The target is an SPX domain-containing protein from Monilinia.

Target sequence: MSQNNTTHEFEMNFDEYIESIHSDLAYWEMLDETEVAITEQIARYEDRFLNTNFKIMVMERKRRQLASDSITPRVRQVELLSEYDNILNLLHPVLEWLKAQKEDLKDLWEARVRGDVETARDIEEAMDLEPAYF

Starting nanobody, numbered sequentially along the chain: QVQLVESGGGLVQAGGSLRLSCAASGLNFRYRDLGWFRQAPGKEREFVAAIYSSGGAYYADSVKGRFTISRDNSKNTQYLQMNSLKPEDTAVYYCAATKKQSGIPITGFDYWGQGTQVTVSS

Structure prediction before any mutation:
């Protein structure tokens, strides 16, 4: 347990807080239930981002291999390359959206932790989140 | 109270360039989707460009390749860079912002500026 002082000594951004948990020199701050729920939602967006990014990377590798393949019949090669491009064009915007959702939730977490009620309500409104959700 | 204020309009010769700005008060652009619309006399207001809070931008076919939308969240401002202007670009240009983030395409703008006149002479 931290022997800490005032709330001002615990003002850290979300990434610093997560690093403090993962290190051998963990610095703990007590969170309320809503702040914990936000960290869990960030983790869910992070998981979706990583899974989507991995899918993109695998598909890009397969596309490159296909593009340099001299064995696959040309007609089939063109069809498959087009299918890869169609799917990749759908996935890239999803990846960007997931990143943005995650970053906006980090901002919300920081606003709530520092007691900035006006900023927190603004972000919750923009993301269409109900206060009771957390 | 939300207020959007456009600036940068004016008279320019065909082929010229203008940069429109829109600054907001009472609304944080950082978390919103933003857009530009225009209305020529006797015509309906038409979409010009939009930029998502996630950073993606899209354009009406009539301006693609000539116009660029951008944002500077630290200044709570968005911009429309207009190059290769044509007489048919003459219109009142309106800044717009959403109250909530929306899907693609953005069709539900909630806040509007008063407009700035752009006139392109032959």
């Amino acid at each position: 347990m931290s022997q800490n002082n005032t709330t001002h000594e615990f003002e850290m951004n979300f990434d610093e807080y997560i690093e403090s948990i993962h290190s051998d020199l963990a610095y703990w701050e007590m969170l309320d239930e809503t702040e914990v729920a936000i960290t869990e939602q960030i983790a869910r967006y992070e998981d979706r981002f990583l899974n989507t990014n991995f899918k993109i990377m695998v598909m890009e590798r397969k596309r490159r291999q296909l593009a340099s393949d001299s064995i696959t019949p040309r007609v089939r090669q063109v069809e498959l390359l087009s299918e890869y491009d169609n799917i990749l064009n759908l996935l890239h915007p999803v990846l960007e959206w997931l990143k943005a959702q995650k970053e906006d939730l980090k901002d919300l977490w920081e606003a709530r932790v520092r007691g900035d009620v006006e900023t927190a309500r603004d972000i919750e409104e923009a993301m269409d989140l109900e206060p009771a959700y957390f | 109270q939300v207020q959007l204020v456009e600036s940068g309009g004016g008279l320019v010769q065909a082929g010229g360039s203008l940069r429109l700005s829109c600054a907001a008060s009472g609304l944080n652009f950082r978390y919103r989707d933003l857009g530009w619309f225009r209305q020529a006399p006797g015509k309906e207001r038409e979409f010009v460009a939009a930029i998502y809070s996630s950073g993606g931008a899209y354009y009406a076919d009539s301006v693609k390749g000539r116009f660029t939308i951008s944002r500077d969240n630290s200044k709570n401002t968005q911009y429309l860079q207009m190059n290769s202007l044509k007489p048919e670009d003459t219109a009142v240009y309106y800044c717009a912002a959403t109250k909530k983030q929306s899907g693609i395409p953005i069709t539900g703008f909630d806040y509007w500026g008063q407009g700035t006149q752009v006139t392109v002479s032959s």

All structures and changes in binding described here are predicted by computation, not measured.

True or false: would S53A+Q101K outperform the starting design, which serves as the reference? Binder S53, in CDR2, has no stable contact. Binder Q101, in CDR3, hydrogen-bonds to target D104 and rests against target A126, with a hydrogen bond between their backbones.

False, it is predicted to underperform. A53 makes no stable contact either. K101 keeps the backbone bond, forms a salt bridge with D104 and hydrogen-bonds to the target's own Q101. These contacts look favorable and do not explain the decline.

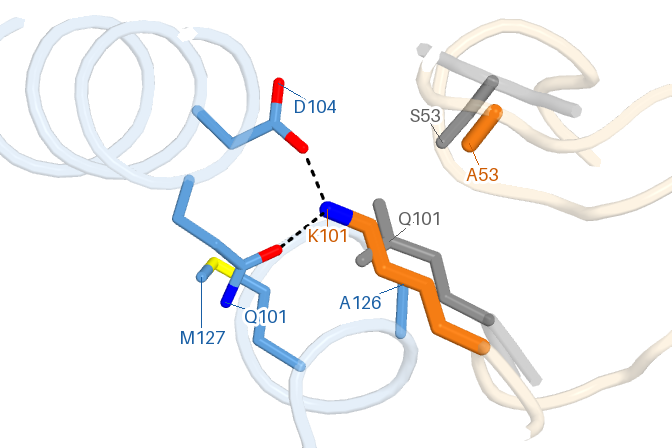
S53A+Q101K near target Q101, D104 and A126, with old side chains in gray, new ones in orange and target residues in blue. Throughout, dashed lines are the polar contacts of just the one model drawn; the text counts only contacts that most of the models share.

Does K100V weaken or strengthen the binder's grip? In CDR3, K100 lies against target D128 and forms a salt bridge with it.

It greatly weakens the predicted grip. The variant cannot be placed reliably on the target, so its contacts are unknown. Valine cannot pair with an acidic side chain, and this version of the binder may depend on that pairing.

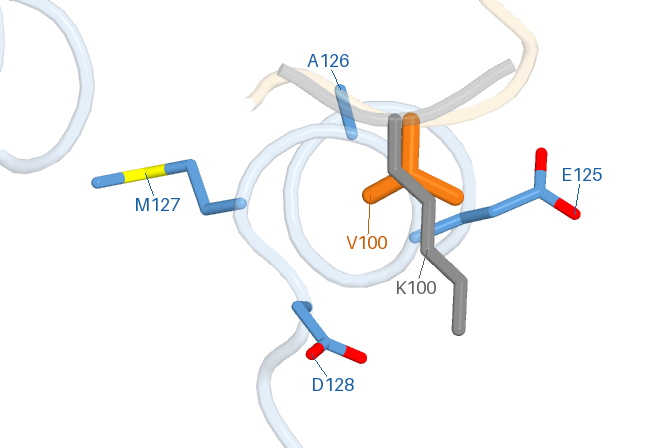
K100V laid onto the reference pose, near target E125, A126 and D128.

How does binding shift, if at all, with Q101R+S102T? Both changes are in CDR3, where binder Q101 contacts target D104 and A126, and S102 has no regular partner.

Predicted binding shifts upward, and this variant becomes the reference. Like lysine, R101 bonds with target D104, Q101 and A126, but it also reaches A100 and makes a backbone hydrogen bond with W97. T102 only grazes W97. Binder Y52 and S54 gain contacts with target E96, and S54 with target K99, while binder K99 loses its salt bridge to target E125. Arginine's longer reach and extra hydrogen-bond donors may account for the gain, though neither change is tested alone.

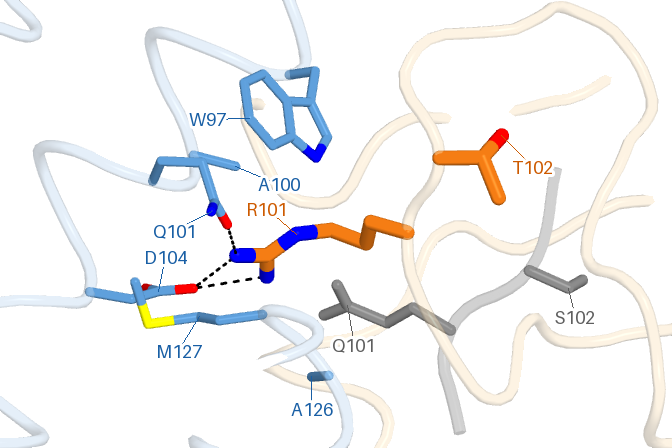
Q101R+S102T beside target W97, A100, Q101, D104 and A126.

What happens to binding when the binder carries D33N? D33 sits in CDR1 and has no lasting contact with the target.

Binding is predicted to deteriorate sharply. N33 also stays off the target. Binder S54 and G56 gain hydrogen bonds to target E96, and R101 loses its bond to target W97. That exchange hardly explains so large a drop, but the aspartate's charge may help organize the binder's own loops.

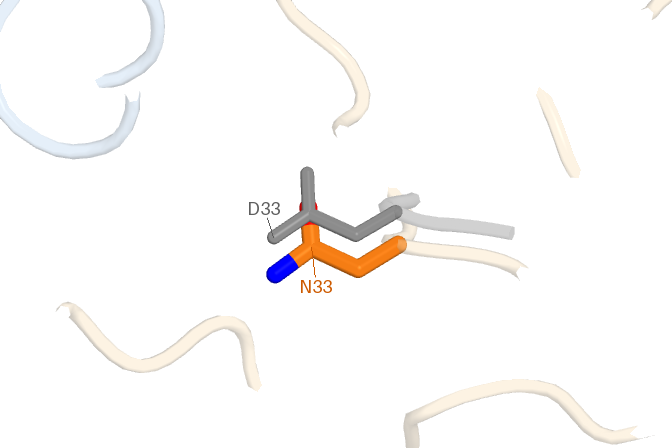
D33N, with no target residue close enough to draw.

How does Y52R stack up against the reference? In CDR2, Y52 rests against P93 and E96 on a target helix.

It falls far behind in predicted binding. Arginine might seem a natural partner for E96, yet no dependable bound arrangement emerges. This patch probably suits a flat ring better than a flexible, charged chain.

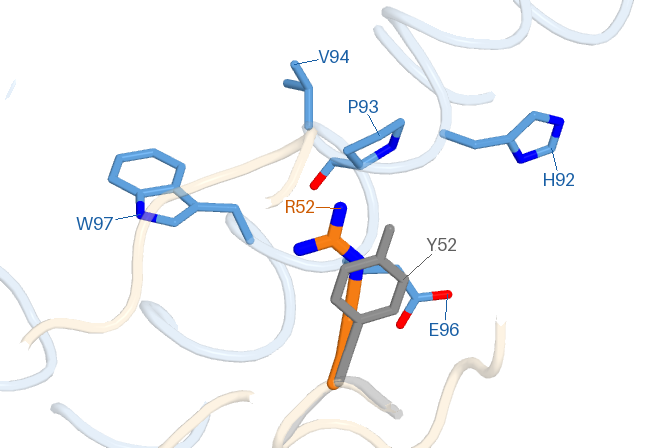
Y52R laid onto the reference pose, near target P93, E96 and W97.

Would you expect P105S to help the binder engage the target? P105, in CDR3, sits against target P93.

No, it is expected to hinder engagement severely. S105 has no stable contact, binder R32 loses its salt bridge to target E125, and R101 loses its bond to target W97. Proline likely supplies both a nonpolar surface and a backbone restraint that keeps the loop in shape.

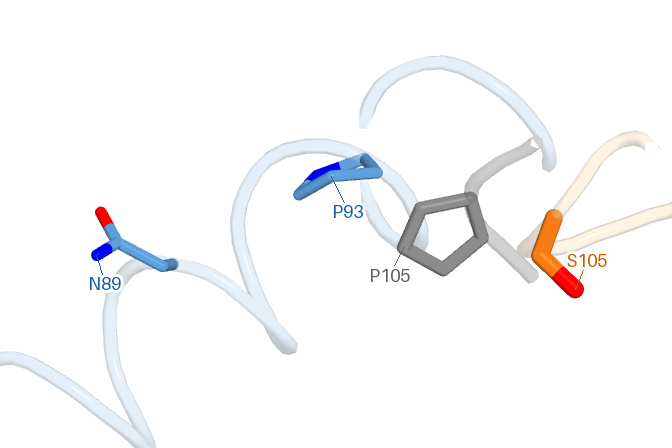
P105S beside target N89 and P93.

True or false: would K100V+G103P outperform the reference? Binder K100 pairs with target D128, while G103, also in CDR3, brushes target L90, P93, V94 and W97.

False, the two are predicted to roughly tie, and the reference stays. V100 touches D128 without a salt bridge, P103 settles against V94 and W97, and binder N28 gains a hydrogen bond to target D122. K100V was very costly on the starting design, so either the proline or the inherited Q101R+S102T may compensate here.

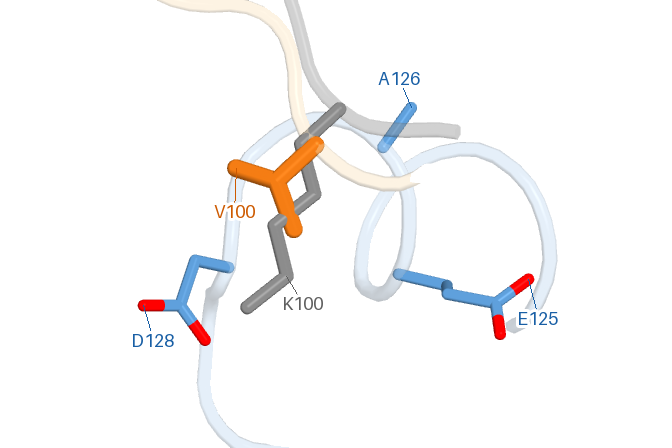
The K100V change of this variant, near target E125, A126 and D128.

Does S54K+P105L tighten or loosen the binder's hold? In CDR2, S54 hydrogen-bonds to target E96 and touches target K99, while binder P105 meets target P93.

It loosens the predicted hold considerably. K54 reaches target A100 and forms a salt bridge with D104, but L105 finds no steady partner. Despite gains elsewhere, binder Y52 leaves target E96, and R101 leaves target W97 and A100. Losing the proline is a plausible cause, given P105S, although S54K may contribute.

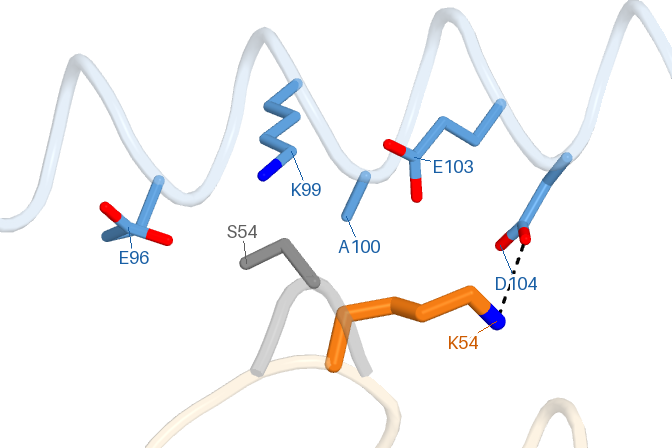
The S54K change of this variant, near target E96, K99, A100 and D104.

Which way, if any, does binding move with R30I+S53I? In CDR1, R30 forms a salt bridge with target D107, and binder S53 now lightly touches target A100.

Predicted binding moves steeply downward. The model finds no trustworthy placement for this variant. Removing a positive charge opposite an acidic patch may be responsible, as may the extra bulk at position 53, and the two cannot be separated here.

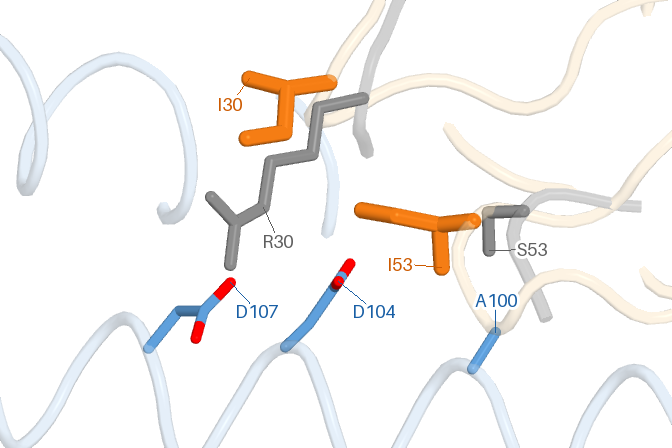
R30I+S53I with target A100, D104 and D107.

What becomes of binding when the binder carries S54H alone? The serine being replaced contacts E96 and K99 on the target helix.

Binding is predicted to improve, and this variant becomes the reference. H54 lies against target E96, W97 and A100, and the binder shifts position. Its Y52 moves from target E96 to W97, N28 hydrogen-bonds to target D122, and I104 makes a backbone-to-backbone hydrogen bond with W28 in a target loop. R101 gives up its contacts with target W97 and A100. The histidine ring probably offers the helix a broader surface, favoring a pose in which CDR3 fits against that loop.

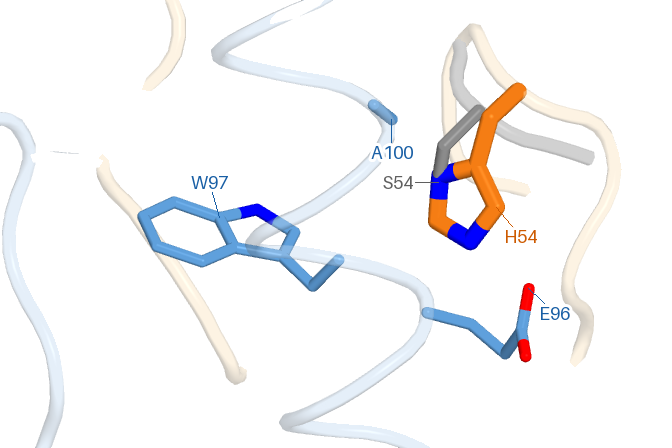
S54H near target E96, W97 and A100, with the old binder laid onto the new pose.

How does G103A compare with this reference? Binder G103 now skims target loop residues Y27, W28, E29 and M30, as well as W97.

It is predicted to trail far behind. A103 presses against target V94 and W97, and the pose shifts. Binder Y52 and H54 both leave W97, and I104 loses its backbone bond to target W28. In the reference pose there may be no room for even a methyl group, or the loop may need glycine's backbone freedom.

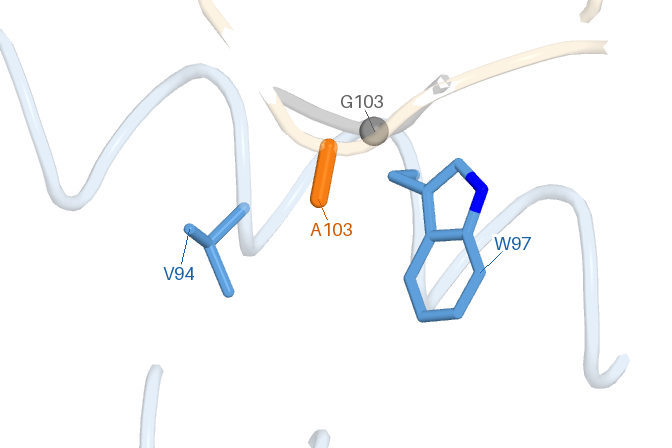
G103A near target V94 and W97, with the old binder laid onto the new pose.

Should Y58F help the binder engage the target? Y58, in CDR2, has no persistent contact with it.

No, it is predicted to hinder engagement. F58 has no stable contact either, yet binder I104 loses its backbone bond and packing with target W28, and P105 leaves target Y27. The tyrosine hydroxyl may support the binder's loop arrangement indirectly.

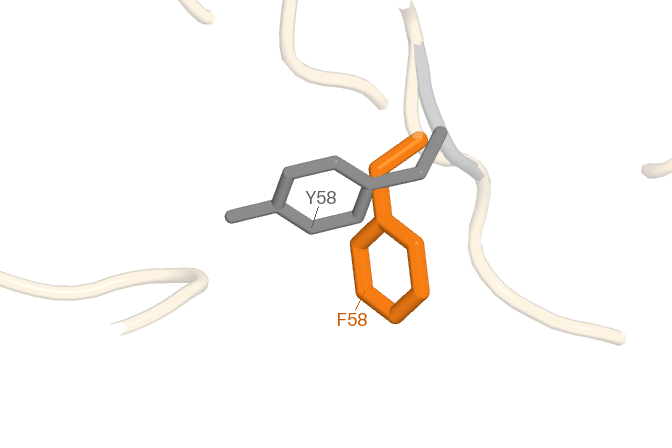
Y58F, with the old binder laid onto the new pose and no target residue close enough to draw.

True or false: would G103P on its own outperform the reference? It replaces the binder glycine that lightly touches target residues Y27 to M30 and W97.

False, it is predicted to underperform by a wide margin. P103 meets target V94 and W97 as the pose shifts. Binder Y52 and H54 trade W97 for target E96 and K99 respectively, and N28 loses its bond to target D122. Proline was tolerated alongside K100V before S54H, which suggests that the need for glycine belongs to the newer pose.

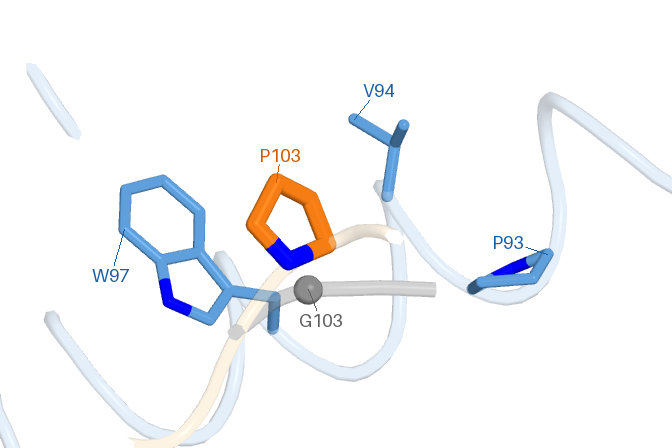
G103P near target P93, V94 and W97, with the old binder laid onto the new pose.

Does Y52F+G103P strengthen or weaken the grip? Binder Y52 rests on target W97, and G103 grazes both that residue and the target loop.

It weakens the predicted grip greatly. The binder shifts, placing F52 on target P93 and E96, and P103 on V94 and W97. Binder H54 leaves W97, and I104 loses its hold on target W28. Since G103P alone is already very damaging, this says little about the hydroxyl of Y52.

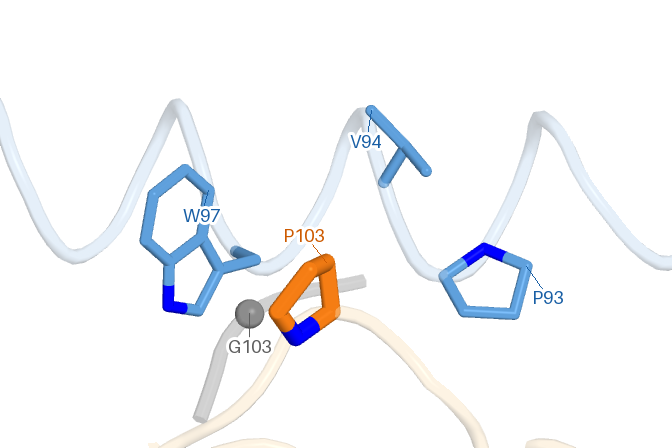
The G103P change of this variant near target P93, V94 and W97, with the old binder laid onto the new pose.

How does binding respond, if at all, to R30S+I104V? Binder R30 pairs with target D107. In CDR3, I104 nestles among target W28, P93, V94 and W97 and bonds to the backbone of W28.

Predicted binding drops sharply. S30 has no stable contact, and V104 keeps P93, V94 and W97 but loses W28. Binder P105 and T107 stop packing against target Y27, and H54 leaves W97. The missing salt bridge and the shorter nonpolar side chain could each contribute.

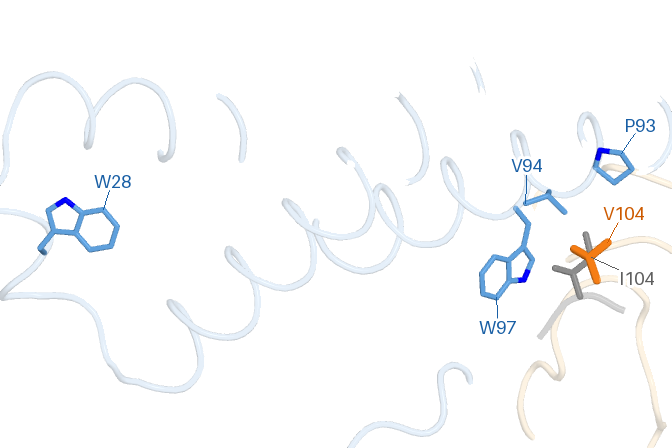
The I104V change of this variant, among target W28, P93, V94 and W97.

The best design overall carries S54H+Q101R+S102T and is predicted to bind far better than the starting nanobody.

Final sequence: QVQLVESGGGLVQAGGSLRLSCAASGLNFRYRDLGWFRQAPGKEREFVAAIYSHGGAYYADSVKGRFTISRDNSKNTQYLQMNSLKPEDTAVYYCAATKKRTGIPITGFDYWGQGTQVTVSS

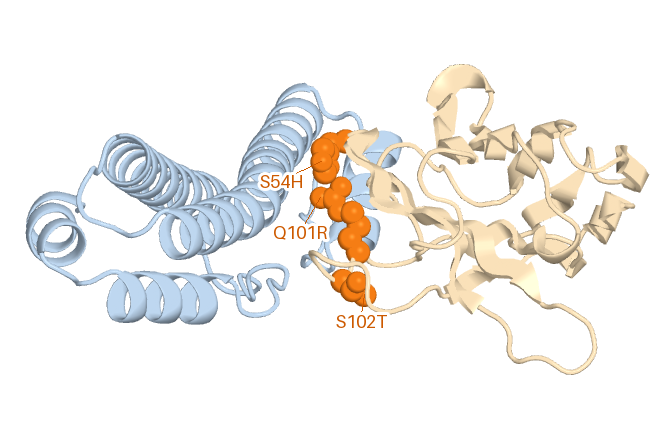
The final complex, with the target in pale blue, the binder in pale orange and the side chains from S54H+Q101R+S102T as orange spheres.

The predictions favor a binder that meets this target's acidic residues with positive charge. Binder R30 pairs with target D107, R32 with D122 and E125, K100 with D128, and R101 with D104. Around those pairs, binder Y31 lies against target D104, D107 and I123, binder K99 touches E125, and N28 hydrogen-bonds to D122. Arginine looks preferable to lysine at binder position 101, although each is introduced with a second change.

The less polar region around target W97 appears to favor rings and close packing, supplied by binder Y52, H54 and the branched, nonpolar I104. CDR3 also holds the neighboring target loop, with I104 bonded to the backbone of W28 and with T102, P105 and T107 gathered around Y27. In this pose, the predictions favor keeping glycine at binder position 103, and the earlier variants support proline at 105.

They argue against arginine at binder position 52 and, less certainly because the changes come in pairs, against removing R30 or shortening I104. They also favor keeping binder D33 and Y58, where even conservative changes reduce predicted binding although neither residue has a steady contact with the target.